Client: The target is a putative AsnC-family transcriptional regulator from Nitrososphaerota: MCMINMSRAFVFLNCDIGAGPEIINEMKTIAGVSDAVQVSGIYDIVAKVTEESKENIVMLVKKIRRIDNVRSSLTMIVAEDSKSLAGAV

The starting design is a 90-residue minibinder: ESLENLEVLYVFAGSDDSDDDDDFVEATEEEIEEARKLVEEAKDSGDLDAFIKALEKKAGQVTVYKSDDGIVLIALKTKKGTLGIVLRPR

The two are predicted to dock like this:
């Protein structure tokens, strides 16, 4: 019930050729996935994920990886808007 | 777009994970420091497009995603794996 401490992550996926739209449709049925789009470059899909904790993000990523034709993934966890300590230098 | 309007919040490095391992990748301190050096060298580029080109010269293809709340995420390959750079508007 405490929703003030949400964690955000971006999940980058590679997938089999032509599978992107089906993967995106399936991801949109998963609670916590707020955006899923095709991109270009070294990855094929980026999804925006919001959950209550890092642990919940891990479980959600495991669900995404079980989708057929997902070949690999990279997850970037973003701290919410607490103090920024991005390294000076 | 000017780099002066963007700040680095987080610098991540990671690798692909395709097995049933419960850990997902977080960058080591060495990878983070290497990424900070890369960002520092590219800051003199003056804008985001030049910054991306400098990264492409070093790493080849990159993926850039801009979220609807203004965060810019850049994924690029390095010798050690895939590096993620997070930039936020001031």
């Amino acid at each position: 019930m405490c929703m003030i401490n949400m964690s955000r992550a971006f999940v980058f996926l590679n997938c089999d050729i032509g599978a992107g739209p089906e993967i995106i449709n399936e991801m949109k049925t998963i609670a916590g996935v707020s955006d899923a789009v095709q991109v270009s470059g070294i990855y094929d899909i980026v999804a925006k994920v919001t959950e209550e904790s890092k642990e919940n993000i891990v479980m959600l990523v495991k669900k995404i990886r079980r989708i057929d034709n997902v070949r690999s993934s990279l997850t970037m966890i973003v701290a919410e808007d607490s103090k920024s300590l991005a390294g000076a230098v | 777009e000017s780099l002066e309007n963007l700040e680095v919040l987080y610098v991540f490095a990671g690798s692909d994970d395709s097995d049933d391992d419960d850990d997902f990748v977080e960058a080591t301190e060495e990878e983070i420091e290497e990424a900070r050096k890369l960002v520092e060298e590219a800051k003199d580029s003056g804008d985001l497009d030049a910054f991306i080109k400098a990264l492409e010269k070093k790493a080849g293809q990159v993926t850039v995603y801009k979220s609807d709340d203004g965060i810019v995420l850049i994924a690029l390959k390095t010798k050690k794996g895939t590096l993620g750079i997070v930039l936020r508007p001031r």

How does it sit?

Consultant: Its strands lay Thr63, Tyr65, Leu73 and Ala75 across a hydrophobic surface around target Phe10, Phe12 and Tyr43. From a binder loop, Phe24 reaches target Val58, Thr75 and Ile77. These structures and the effects of every edit come from computational predictions rather than measurements. Each variant is compared with the reference, the best design so far.

Client: What does Tyr65Asn do to the binder?

Consultant: It is predicted to be strongly deleterious. The tyrosine lies against target Phe10, Val37 and Val46 and hydrogen-bonds to Asp35, whereas the variant has no reliable placement. Asparagine is probably too short and polar to cover that patch.

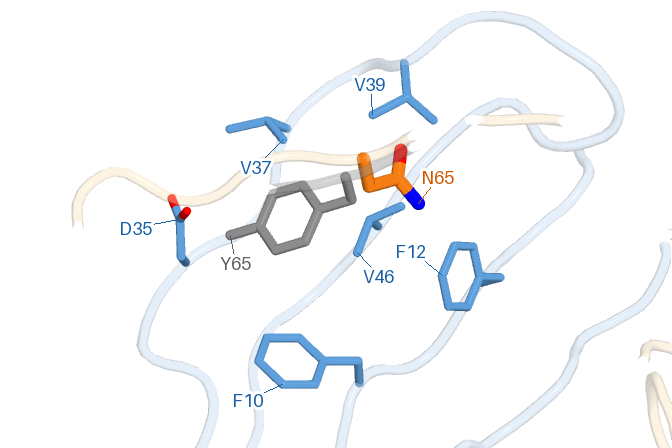
Tyr65Asn overlaid on the reference pose, with the old side chain gray, the new orange, and target residues including Phe10 and Asp35 blue. The close-ups each come from a single predicted structure, whose polar contacts are dashed; the text follows the consensus of the predictions, so the two can differ.

Client: And Arg36Gln with Leu73Trp?

Consultant: That ranks far worse, and its docking is uncertain. Leu73 meets target Phe10 and Phe12, while helical Arg36 has no lasting contact. Tryptophan may crowd those rings, though the edits aren't separated.

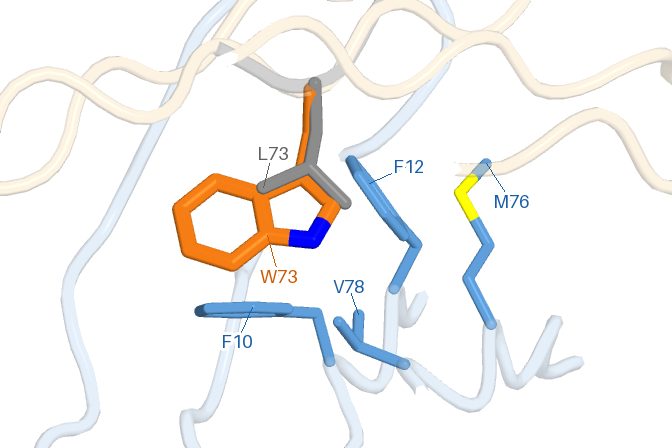
Leu73Trp overlaid on the reference pose beside target Phe10 and Phe12.

Client: Thr63Ile with Arg88Glu?

Consultant: The modelled interaction gets much weaker, with no dependable pose. Thr63 hydrogen-bonds to the target backbone at Ser40, Ile42 and Tyr43; Arg88 has no regular partner. Isoleucine's lack of a hydroxyl is a plausible cause.

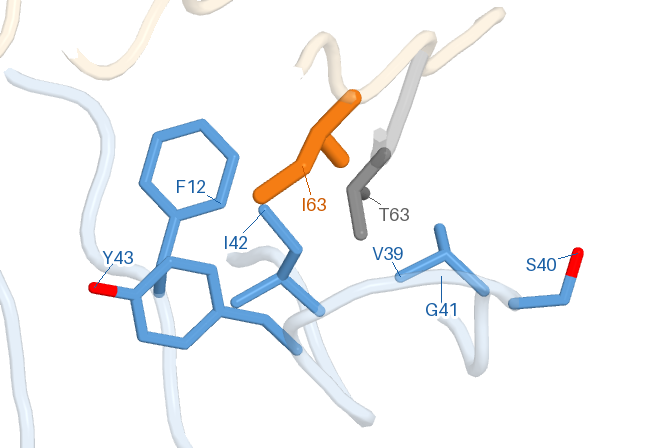
Thr63Ile beside target Ser40, Ile42 and Tyr43.

Client: What about Leu73Pro?

Consultant: It is predicted to bind better and becomes the reference. Proline still meets target Phe10 and Phe12. Binder Ile71 and Val86 gain contacts with target Phe10 and Met76 respectively, although binder Glu26 loses a salt bridge and Thr82 a hydrogen bond. The compact ring may let the sheet settle closer.

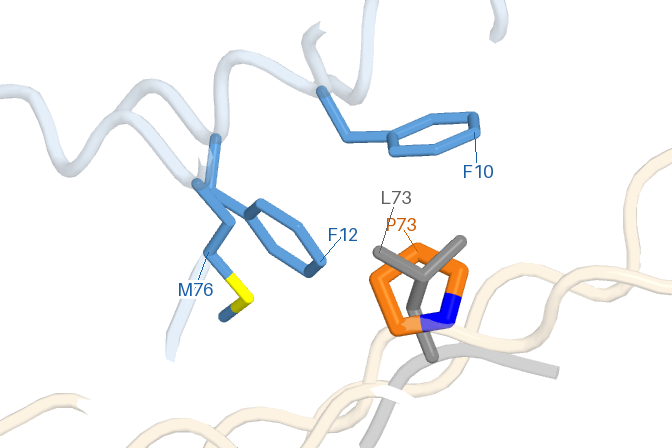
Leu73Pro beside target Phe10, Phe12 and Met76.

Client: Asp69Met?

Consultant: This is expected to be a much weaker binder. The loop aspartate forms salt bridges with target Arg8 and Lys48. Neutral methionine cannot, which probably explains why no clear pose emerges.

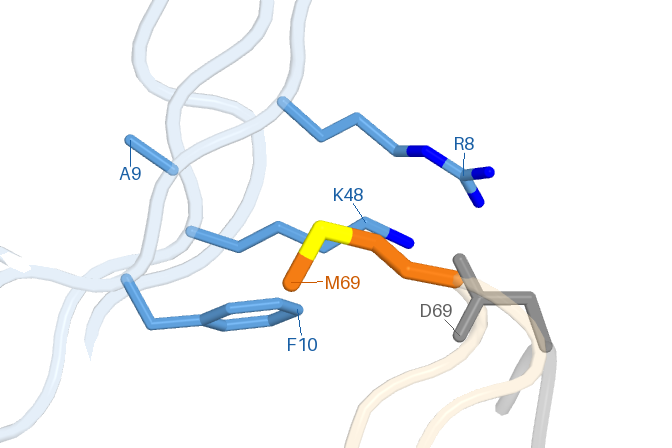
Asp69Met overlaid on the reference pose near target Arg8 and Lys48.

Client: Ser18Val with Ala75Leu?

Consultant: The pair ranks far worse and cannot be placed reliably. Loop residue Ser18 touches target Ser72, and strand residue Ala75 sits against target Phe12 and Tyr43. Leucine may be too bulky there, but either edit could be responsible.

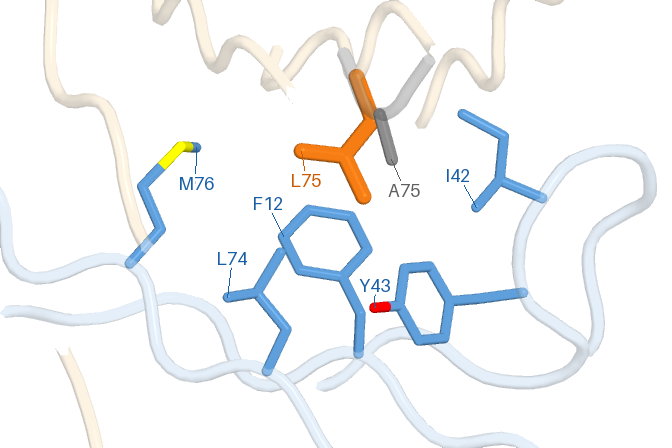
Ala75Leu beside target Phe12 and Tyr43.

Client: Tyr10Phe, Phe12Leu, Ala42Leu and Leu76Phe together?

Consultant: They are predicted to be neutral, so the reference stays. On the binder's first strand, position 10 trades target Val78 for Leu85, and position 12 trades target Met76 for Thr75. The other edited positions make little or no contact. The exchanges may simply balance.

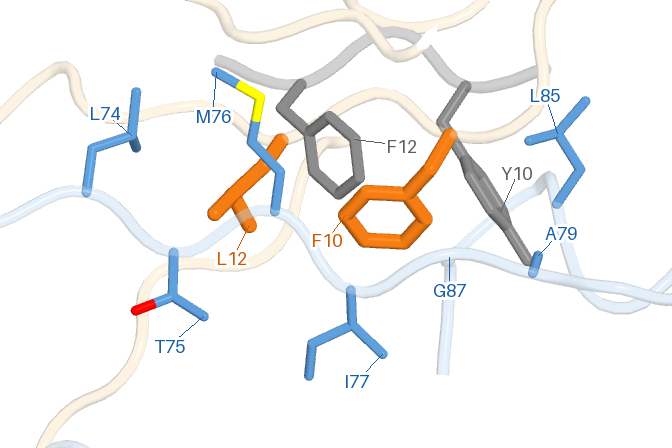
Tyr10Phe and Phe12Leu near target Thr75, Met76 and Leu85.

Client: Thr63Leu, Tyr65Gln, Pro73Val and Gly84Val?

Consultant: That variant is predicted to bind far worse, with no trustworthy pose. It removes Thr63's hydroxyl and the rings of Tyr65 and Pro73, which both meet target Phe10, and adds bulk near target Met76. Any of these could contribute.

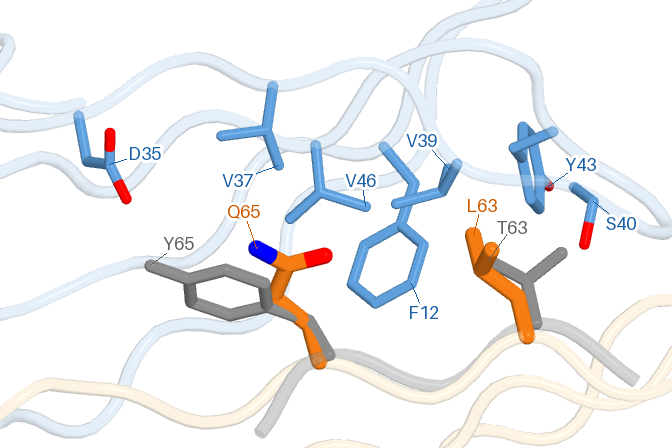
Thr63Leu and Tyr65Gln overlaid on the reference pose near target Phe12, Asp35 and Val39.

Client: Leu9Asn, Tyr10Arg, Ser18Gln and Thr63Tyr?

Consultant: The modelled interaction gets weaker. Asn9 and Arg10 gain hydrogen bonds to the target backbone, but Arg10 approaches the like-charged target Lys54, and Gln18 leaves target Ser72. Tyr63 keeps hydrophobic contact without threonine's bonds to the target loop, a loss that may outweigh the gains.

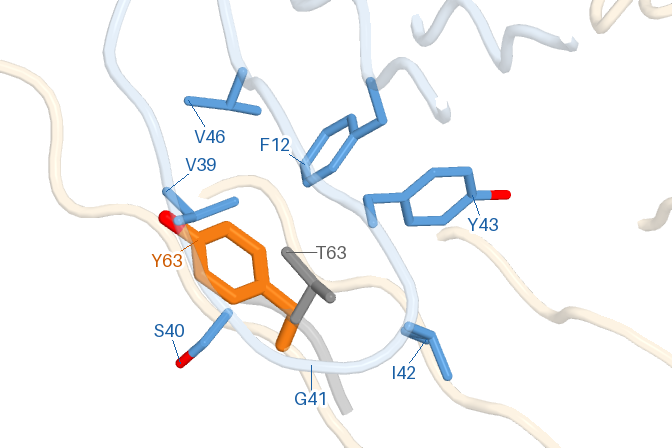
Thr63Tyr beside target Phe12, Val39 and Val46.

Client: Asp69Asn with Ile71Phe?

Consultant: It is predicted to be strongly deleterious, and the docking is unresolved. Asparagine keeps aspartate's shape without the charge that pairs with target Arg8 and Lys48. That echoes Asp69Met, though a larger residue 71 against target Phe10 could also interfere.

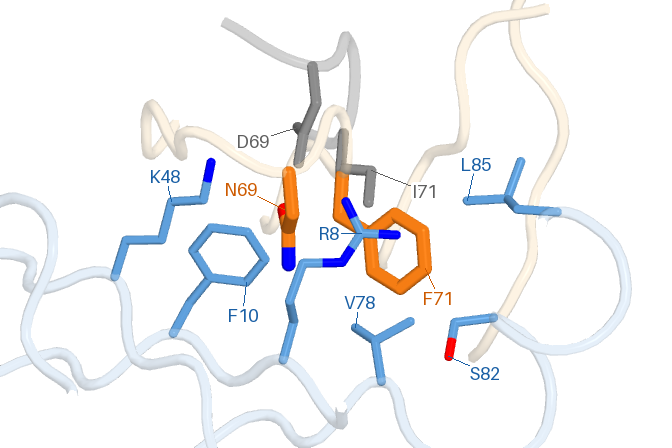
Asp69Asn and Ile71Phe overlaid on the reference pose near target Arg8, Phe10 and Lys48.

Client: Tyr10Ser with Asp21Glu?

Consultant: This ranks about the same and isn't kept. Serine swaps tyrosine's contact with target Val78 for hydrogen bonds to the backbone of target Ile77 and Ala79, apparently an even trade. Binder residue 21 stays unengaged.

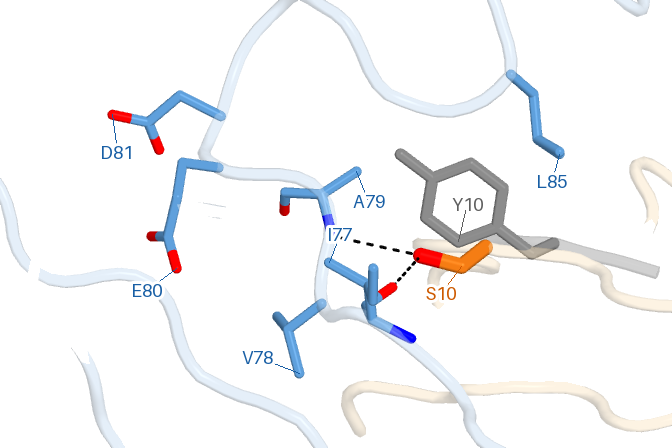
Tyr10Ser beside target Ile77, Val78 and Ala79.

Client: And Tyr10Ser with Asp22Glu?

Consultant: The modelled interaction is essentially unchanged, and the reference stands. Serine makes the same bonds, while loop position 22 finds no lasting partner with either acid.

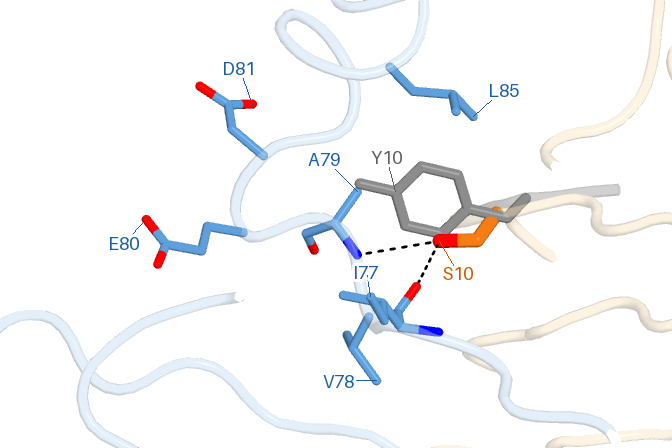
Tyr10Ser along target Ile77 to Asp81.

Client: Asp22Thr, Asp23Leu, Thr63Phe and Pro73Ser?

Consultant: A much weaker binder is expected, with no settled pose. The edits remove Asp23's salt bridge to target Arg65, Thr63's hydroxyl and Pro73's nonpolar ring, so the cause can't be narrowed to one.

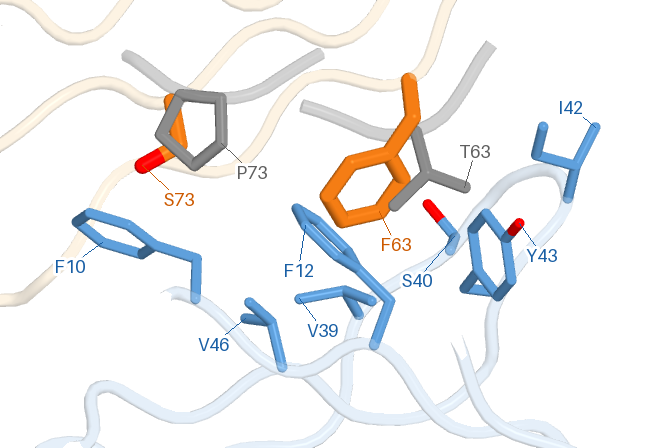
Thr63Phe and Pro73Ser near target Phe10, Phe12 and Tyr43.

Client: Gly14Lys with Arg88Gln?

Consultant: The pair is predicted to be neutral and is set aside. Where glycine only grazes target Leu74, lysine rests against it and hydrogen-bonds to the backbone of target Ser73. Gln88 gives up marginal contacts. Extra contact evidently doesn't guarantee a gain.

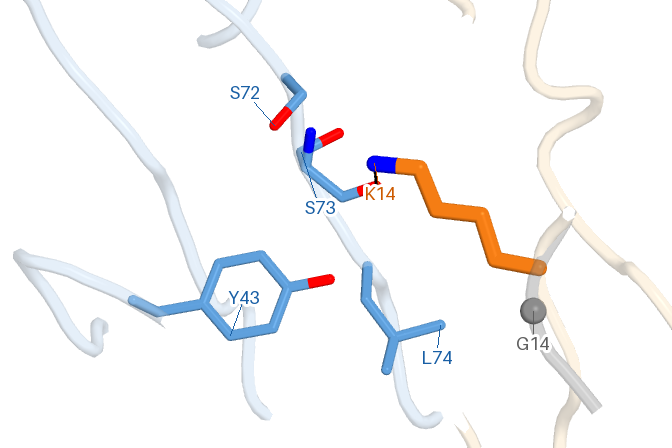
Gly14Lys beside target Ser73 and Leu74.

Client: Tyr10Ser, Gly14Lys, Ala27Pro and Ile71Asp?

Consultant: The modelled interaction gets stronger, and all four enter the reference. Asp71 keeps isoleucine's contact with target Phe10 and adds a salt bridge to target Arg8. Ser10 and Lys14 bond to the target backbone at Ile77 and Ser73, while Pro27 stays out of contact. Since the edits at 10 and 14 appear in neutral variants, the salt bridge is an attractive explanation, but it isn't isolated.

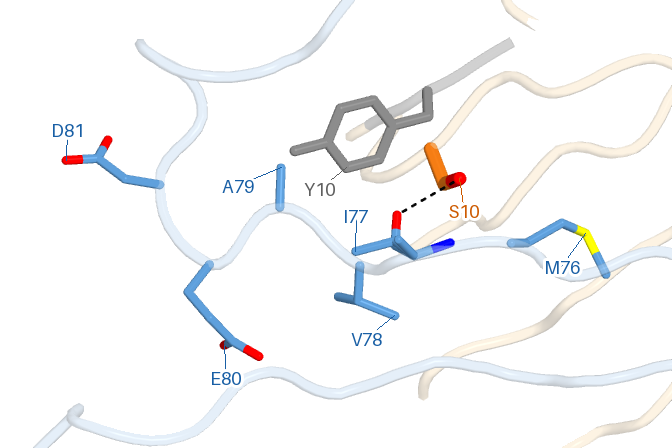
Tyr10Ser near target Met76, Ile77 and Val78.

Client: Asp23Thr, Thr63Ser, Lys77Met and Gly84Leu?

Consultant: That is predicted to bind worse. Ser63 preserves threonine's hydrogen bonds but loses target Val39, and Thr23 drops aspartate's bonds to target Ser73 and Thr75. Met77 still meets target Ile42. Leu84 presses on target Phe12, Leu74 and Met76, and the pose shifts, perhaps because of that added bulk.

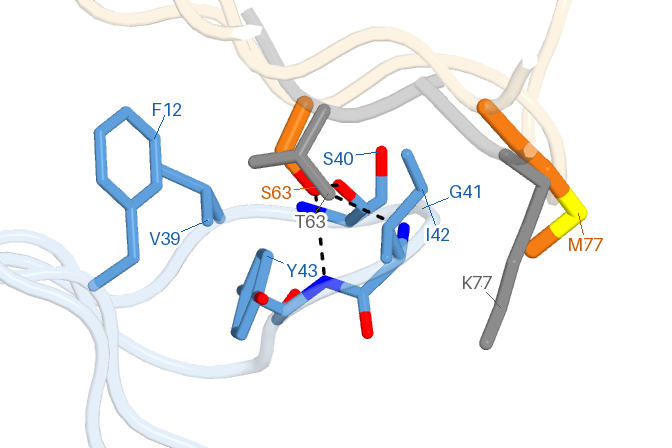
Thr63Ser and Lys77Met near target Phe12, Val39 and Ile42.

Client: Phe12Ala, Asp22Glu, Gln61Asn and Val62Pro?

Consultant: This set is predicted to be beneficial and is carried forward. Ala12 touches target Leu74 instead of Met76 and Ile77. Asn61 replaces glutamine's packing against target Ile42 with a hydrogen bond between their backbones, and Glu22 remains unengaged. Pro62 makes only glancing contact but might stiffen the loop; individual contributions are unknown.

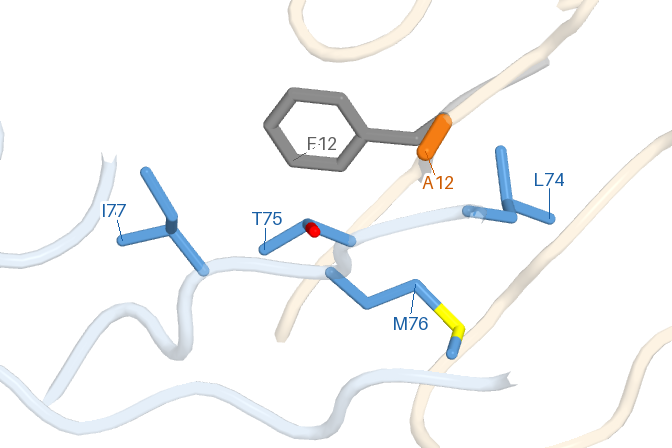
Phe12Ala beside target Leu74, Met76 and Ile77.

Client: Glu7Lys with Leu76Val?

Consultant: It ranks better and becomes the reference. Before and after, these strand positions only brush target Ser82 and Ile42 respectively. The contacts don't explain the gain.

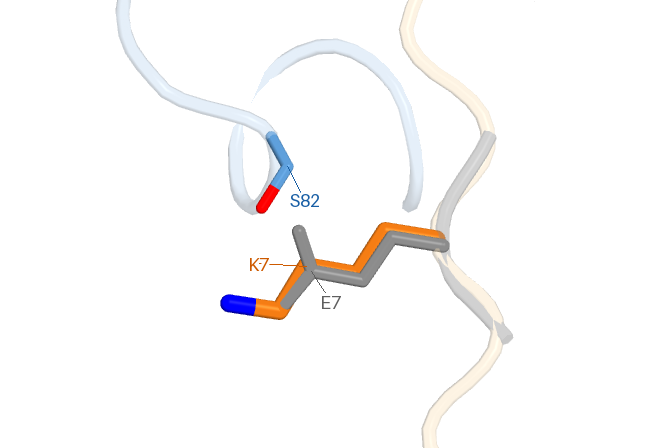
Glu7Lys near target Ser82.

Client: Which design is best overall?

Consultant: This last one, which ranks far better than the start and has a confidently predicted interface: ESLENLKVLSVAAKSDDSDDDEDFVEPTEEEIEEARKLVEEAKDSGDLDAFIKALEKKAGNPTVYKSDDGDVPIAVKTKKGTLGIVLRPR

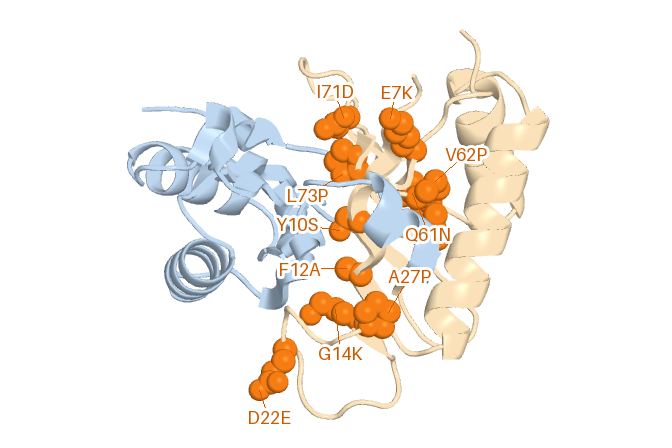
The final complex, with the target pale blue, the binder pale orange, and side chains differing from the start as orange spheres.

Client: What does this target want from a binder?

Consultant: The predictions favor compact side chains, Pro73 and Ala75, over target Phe10, Phe12 and Tyr43, with aromatic Tyr65 covering the neighboring valines. Thr63 suits the target's Ser40 to Tyr43 loop by combining hydrogen bonding with nonpolar contact. Acidic Asp69 pairs with target Arg8 and Lys48, and Asp71 also reaches that arginine. Along target Ser73 to Ala79, binder Leu9, Ser10, Lys14 and Asp23 supply hydrogen bonds, while Phe24 covers nearby hydrophobic residues.

The clearest things to avoid are losing Tyr65's ring or Asp69's charge. Replacing Thr63 or adding bulk at binder positions 73, 75 and 84 also looks unfavorable, though that evidence comes only from combined edits.